Biochemist: The target is an MmcQ-like protein from Pedobacter: MITAAWIESVCLDFEGVTEHPHFDKKAFKFKNRIFATLDFERGKLSIKLSEIDQSVFCDFQPEKIYRANGAWGKQGWTIFAFNTLKSAMLIDALTLGYVMISQNKNKLS

The starting binder is a nanobody: QVQLQESGGGLVQPGGSLRLSCAASGTISRDSILGWYRQAPGKERELVASIGGKGTKYYAESVEGRFTISRDNVKNTLYLQMNSLKPEDTAMYYCRDFWTKSWGQGTQVTVSS

Here is the predicted structure of the unmutated complex.
């Protein structure tokens, strides 16, 4: 079973990522930019994805993966009801979110 | 471009052990998550274990306690130590680099009952 603690450890395993309080959630930042937030109480993980990646995940399981409301969704914020999703899917999504925010002009160091 | 090559598969009796290796012939980010998947005939490919750049691990419930994933970032090599093997572990095993979305070609593990 996927736990919030495991998701937290995956996020913190990425280089340069730190955790921060964010209202009633936890935010994960790279260079002071949030790429994911974790809602422990509701079992929701929000990840900022490219428009293409967001569409792919949302189409795969629309009842468990959906766009955030309003402008946030249009900016790529995608909500995952992680308790019922497989770990491989969450690793894929988190990796894509991290790669997007950490890459600058195709750098990987 | 990353090319992944699995090795170490084979035929083994129930209760036996195998050690799988996955060598990379390109640059793998030290921060990438690496994983082992398996696919039995007629089933979907499933994640068996993963390991992050700082060592955060995941194991499928069916293999936890029997399989150990590890990585050597200097050699760009991923390992899976498989102990107490069962017939239901019979599958083609693949390594994956989650950052590049790369797959290996697979190595067959067969546990004869």
């Amino acid at each position: 079973m996927i736990t919030a603690a495991w998701i937290e450890s995956v996020c913190l395993d990425f280089e340069g990522v730190t955790e921060h309080p964010h209202f009633d959630k936890k935010a994960f930042k790279f260079k002071n930019r949030i790429f994911a937030t974790l809602d422990f109480e509701r079992g929701k993980l929000s990840i900022k994805l490219s428009e293409i990646d967001q569409s792919v995940f949302c189409d795969f399981q629309p009842e468990k993966i959906y766009r955030a409301n309003g402008a946030w969704g249009k900016q790529g914020w995608t909500i995952f009801a992680f308790n019922t999703l497989k770990s491989a899917m969450l690793i894929d999504a988190l990796t894509l979110g991290y790669v997007m925010i950490s890459q600058n002009k195709n750098k990987l160091s | 471009q990353v090319q992944l090559q699995e090795s170490g598969g084979g035929l083994v009796q129930p209760g036996g052990s195998l050690r799988l290796s996955c060598a990379a012939s390109g640059t793998i980010s030290r921060d990438s998550i690496l994983g082992w998947y398996r696919q039995a005939p007629g089933k979907e490919r499933e994640l068996v274990a993963s390991i992050g750049g700082k060592g955060t691990k995941y194991y499928a419930e069916s293999v936890e306690g029997r399989f150990t994933i590890s990585r050597d970032n200097v050699k760009n090599t991923l390992y899976l130590q498989m102990n107490s093997l069962k017939p239901e572990d019979t599958a083609m095993y693949y390594c994956r680099d989650f950052w590049t979305k790369s797959w290996g070609q697979g190595t067959q593990v067969t546990v004869s009952s």

How does it sit, numbering each chain sequentially?

Structural biologist: All structures and effects here are computed rather than measured, each effect reflecting how a structure prediction model rates the interface. The binder's CDR2 hydrogen-bonds repeatedly to target D13. CDR1 lies against target F14, E15 and I91, framework Y37 and L47 cover target A88, and CDR3 follows the target helix from I91 to V99.

Biochemist: What comes of the first trial, S to N at position 29 and K to L at position 101?

Structural biologist: Computed binding goes down sharply. In CDR1, S29 has no lasting contact, while K101 in CDR3 rests on target L96. The variant cannot be placed reliably, so the cause is unclear. The starting design remains the incumbent.

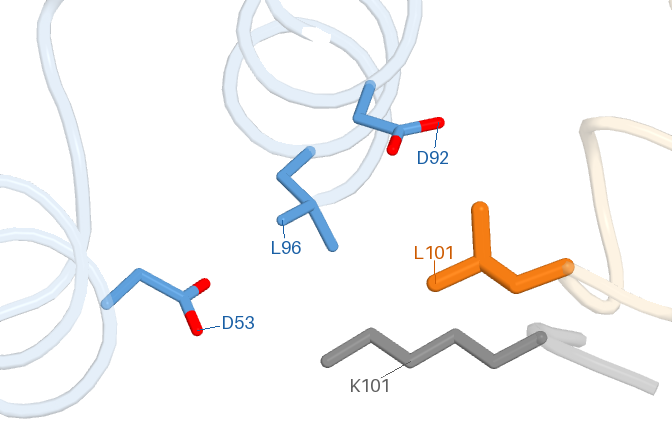
K to L at position 101, with the old side chain gray, the new one orange and target residues, including D92 and L96, blue. Dashes in these pictures mark polar contacts in a single prediction; a bond that most other predictions lack is treated as absent in the text.

Biochemist: And G to Y at position 52 with F to M at position 98?

Structural biologist: That is a far poorer predicted binder, with no dependable pose. G52 in CDR2 grazes target D13, and F98 in CDR3 lies against target I91 and D92. Tyrosine may crowd CDR2, or methionine may replace the flat ring badly.

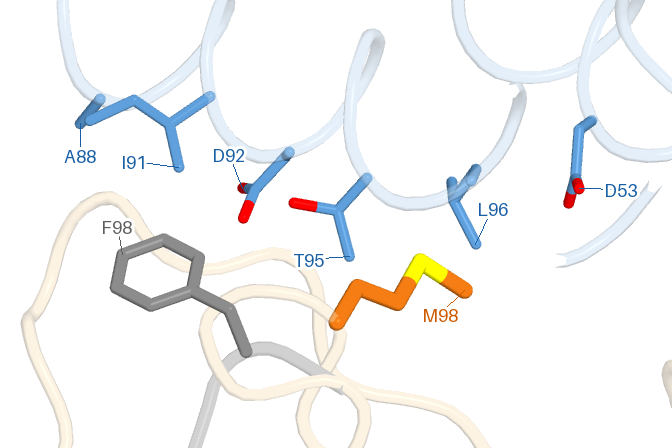
F to M at position 98, with target A88, I91, D92 and T95.

Biochemist: What about I to L at position 33 and F to Y at position 98?

Structural biologist: The pair is predicted to be strongly deleterious. I33 in CDR1 touches target F14 and shares target I91 with F98. The new contacts are uncertain, but this hydrophobic patch may tolerate little change in branching or polarity.

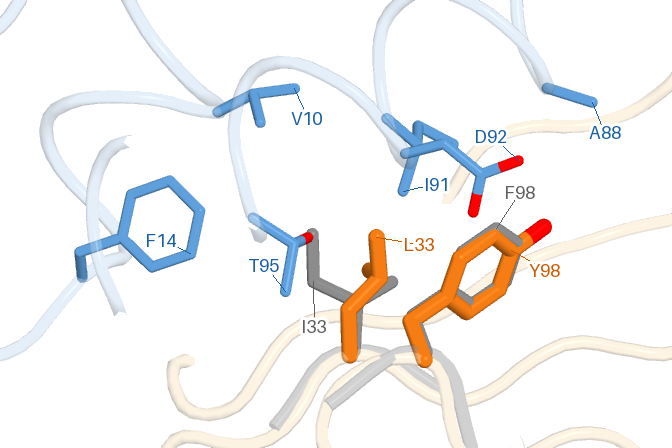
I to L at position 33 and F to Y at position 98, overlaid on the earlier pose with target F14, I91 and D92.

Biochemist: G to N at position 52, with K to R at position 57?

Structural biologist: Computed binding falls steeply, and the pose is unresolved. In the incumbent, these CDR2 residues only brush target D13 and W6, respectively. Arginine preserves the charge, so one possibility is that the loop needs glycine's small size or backbone freedom.

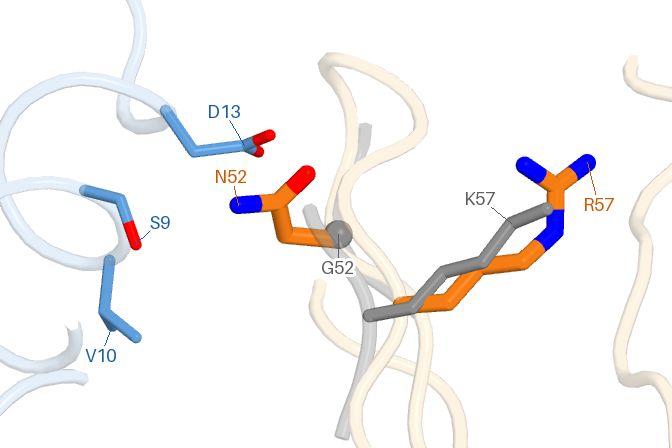
G to N at position 52 and K to R at position 57, overlaid on the earlier pose with target S9, V10 and D13.

Biochemist: How about G to K at position 52 and F to L at position 98?

Structural biologist: It is a much poorer predicted binder. Lysine could in principle pair with target D13, but no credible pose supports that. Losing either the glycine or the ring against target I91 and D92 could be responsible.

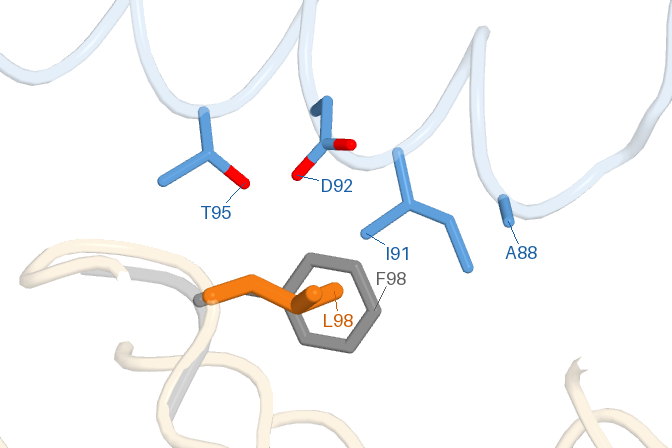
F to L at position 98, overlaid on the earlier pose with target A88, I91, D92 and T95.

Biochemist: And G to Y at position 52 with W to V at position 99?

Structural biologist: Computed binding again drops a long way, leaving the placement uncertain. W99 in CDR3 leans on target Y98 and V99, which a short valine may not reach, though replacing G52 could also explain it.

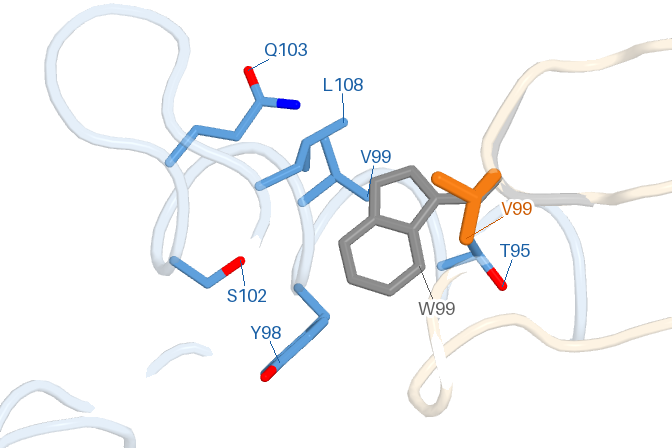
W to V at position 99, overlaid on the earlier pose with target T95, Y98 and V99.

Biochemist: What follows from D to H at position 31 and T to R at position 56?

Structural biologist: They are predicted to be highly deleterious. D31 in CDR1 sits against target E15. T56 in CDR2 nestles among target S9, V10 and D13, hydrogen-bonding to D13. Arginine may be too long there, although the variant has no trustworthy pose to show it.

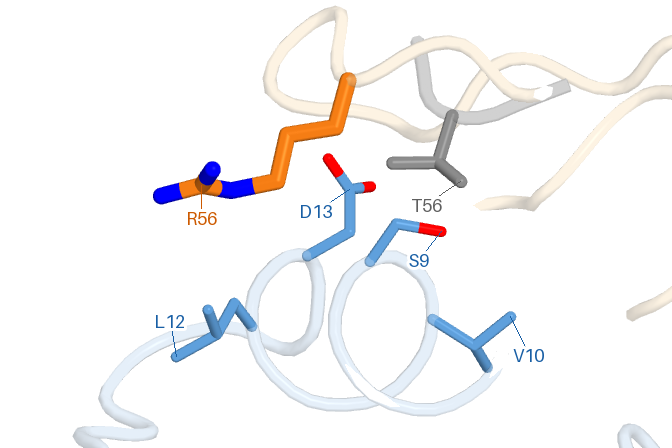
T to R at position 56, with target S9, V10, L12 and D13.

Biochemist: G to A at position 53 and Y to V at position 58?

Structural biologist: That gives a far poorer predicted binder, without a settled pose. In CDR2, the G53 backbone bonds to target D13, while Y58 lies on target W6 and S87 and hydrogen-bonds to the serine. Valine lacks both ring and hydroxyl, which may matter.

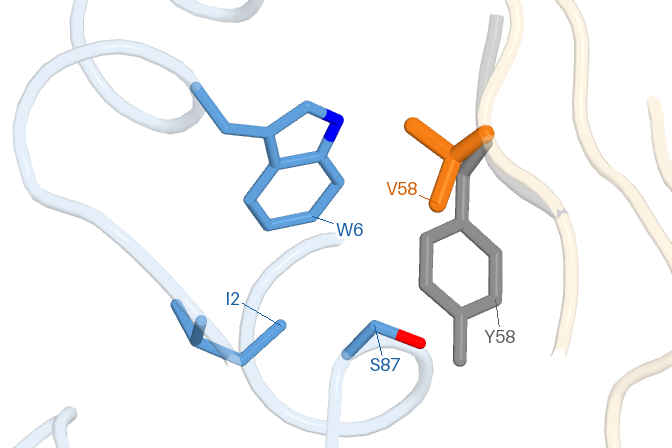
Y to V at position 58, overlaid on the earlier pose with target I2, W6 and S87.

Biochemist: What about D to A at position 31 and W to M at position 99?

Structural biologist: Computed binding goes up, and this becomes the incumbent. Alanine only skims target F14 and E15, and removing a negative charge beside E15 plausibly relieves repulsion. Flexible M99 meets target F14, T95 and Y98, where tryptophan meets Y98 and V99. Binder K101 leaves target L96, so that contact appears dispensable. Neither swap can be credited alone.

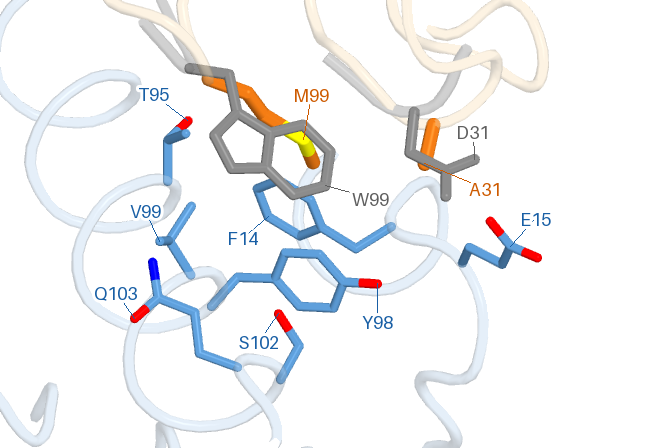
D to A at position 31 and W to M at position 99, with target F14, E15, T95 and Y98.

Biochemist: And S to D at position 29 with R to K at position 30?

Structural biologist: This is a better predicted binder, so both swaps carry forward. Neither CDR1 position holds a consistent target contact before or after, and binder M99 loses its contact with target F14. The contacts do not explain the gain.

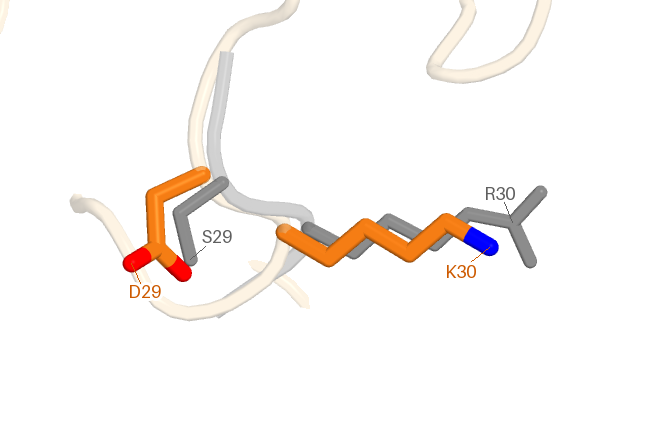
S to D at position 29 and R to K at position 30, with no target residue near enough to draw.

Biochemist: A to F at position 31 and K to L at position 54?

Structural biologist: Computed binding goes down heavily. F31 puts a hydrophobic ring against charged target E15, which alanine hardly reaches. In CDR2, L54 keeps lysine's contacts with target D13 but loses its hydrogen bond to the target L12 backbone. Binder T56 also stops packing against D13. Either swap could be costly.

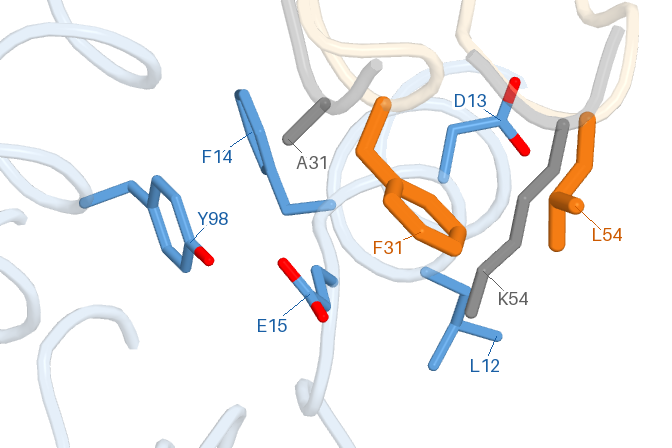
A to F at position 31 and K to L at position 54, with target L12, D13 and E15.

Biochemist: How do A to V at position 31 and Y to H at position 58 fare?

Structural biologist: They are predicted to be strongly deleterious. V31 presses on target E15, H58 retains tyrosine's contacts with target W6 and S87, hydrogen bond included, and binder T56 loses touch with target V10. These modest changes do not readily explain so large a loss.

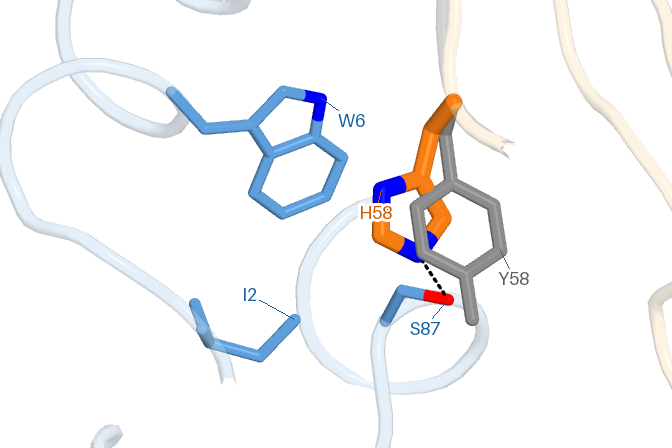
Y to H at position 58, with target I2, W6 and S87.

Biochemist: And A to Y at position 31 with G to L at position 55?

Structural biologist: The result is a much poorer predicted binder. Y31 also reaches target E15, suggesting that bulk is unwelcome there. In CDR2, L55 loses glycine's backbone hydrogen bond to target D13, perhaps because leucine distorts the turn.

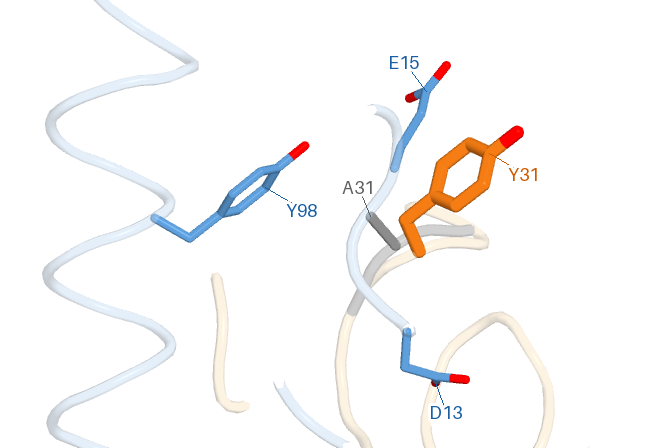
A to Y at position 31, with target D13, E15 and Y98.

Biochemist: What about G to A at position 53 and R to I at position 96?

Structural biologist: Computed binding goes down, though less steeply. A53 preserves the backbone bond to target D13. In CDR3, I96 gives up arginine's salt bridge to target D92 and makes no stable contact. Binder K101 pairs with D92 instead, apparently without making up the difference.

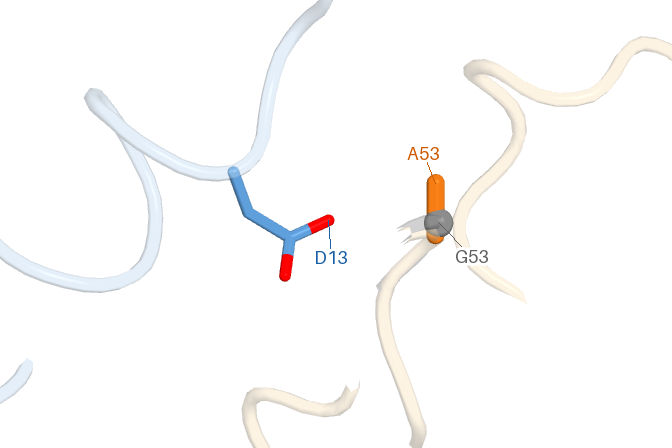
G to A at position 53, with target D13.

Biochemist: T to V at position 56 and K to T at position 57?

Structural biologist: The pair is predicted to be beneficial and joins the incumbent. V56 gives up threonine's hydrogen bonds to target D13 and the S9 backbone, but keeps its own backbone bond to D13 and its fit against S9, V10 and D13. A similarly shaped, nonpolar side chain may suit target V10 better. Position 57 bonds to target W6 through its backbone either way, and the two effects cannot be separated.

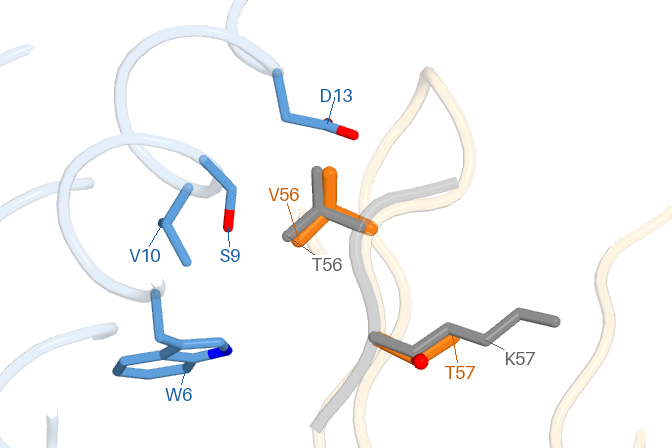
T to V at position 56 and K to T at position 57, with target W6, S9, V10 and D13.

Biochemist: And G to Q at position 52 with Y to F at position 58?

Structural biologist: Computed binding falls sharply, and no reliable pose emerges. Glutamine may crowd the spot where glycine grazes target D13, while phenylalanine keeps a ring for target W6 but has no hydroxyl to offer S87.

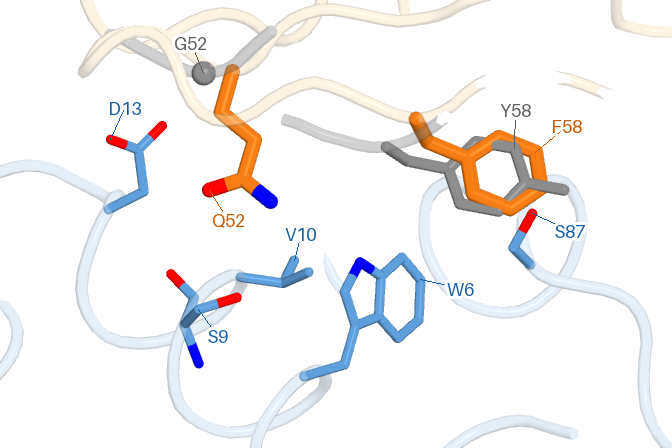
G to Q at position 52 and Y to F at position 58, with target W6, D13 and S87.

Biochemist: Which design comes out best overall?

Structural biologist: The incumbent carrying D29, K30, A31, V56, T57 and M99, a far better predicted binder than the start: QVQLQESGGGLVQPGGSLRLSCAASGTIDKASILGWYRQAPGKERELVASIGGKGVTYYAESVEGRFTISRDNVKNTLYLQMNSLKPEDTAMYYCRDFMTKSWGQGTQVTVSS

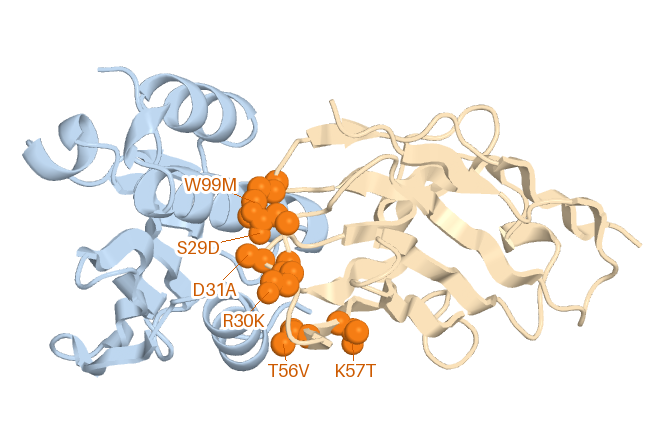
The whole final complex, with the target pale blue, the binder pale orange and side chains that differ from the start as orange spheres.

Biochemist: So what does this target want from a binder?

Structural biologist: The predictions favor a CDR2 whose backbone, from G53 to V56, hydrogen-bonds to target D13. Around it, they favor K54 reaching the target L12 backbone, a compact branched residue at 56 against target S9 and V10, and Y58 on target W6 and S87.

Along the other helix, they favor hydrophobic cover, with L47 on target A88, I33 and F98 on target I91, and M99 on target Y98 and V99, plus a positive R96 opposite target D92. Position 31 does best small and uncharged, its alanine ending up against target Y98.

They argue against bulk or negative charge beside target E15, and against replacing G52, F98 or Y58, since every variant doing so is a far poorer predicted binder. Because all the swaps come in pairs, each preference for a single position remains an inference.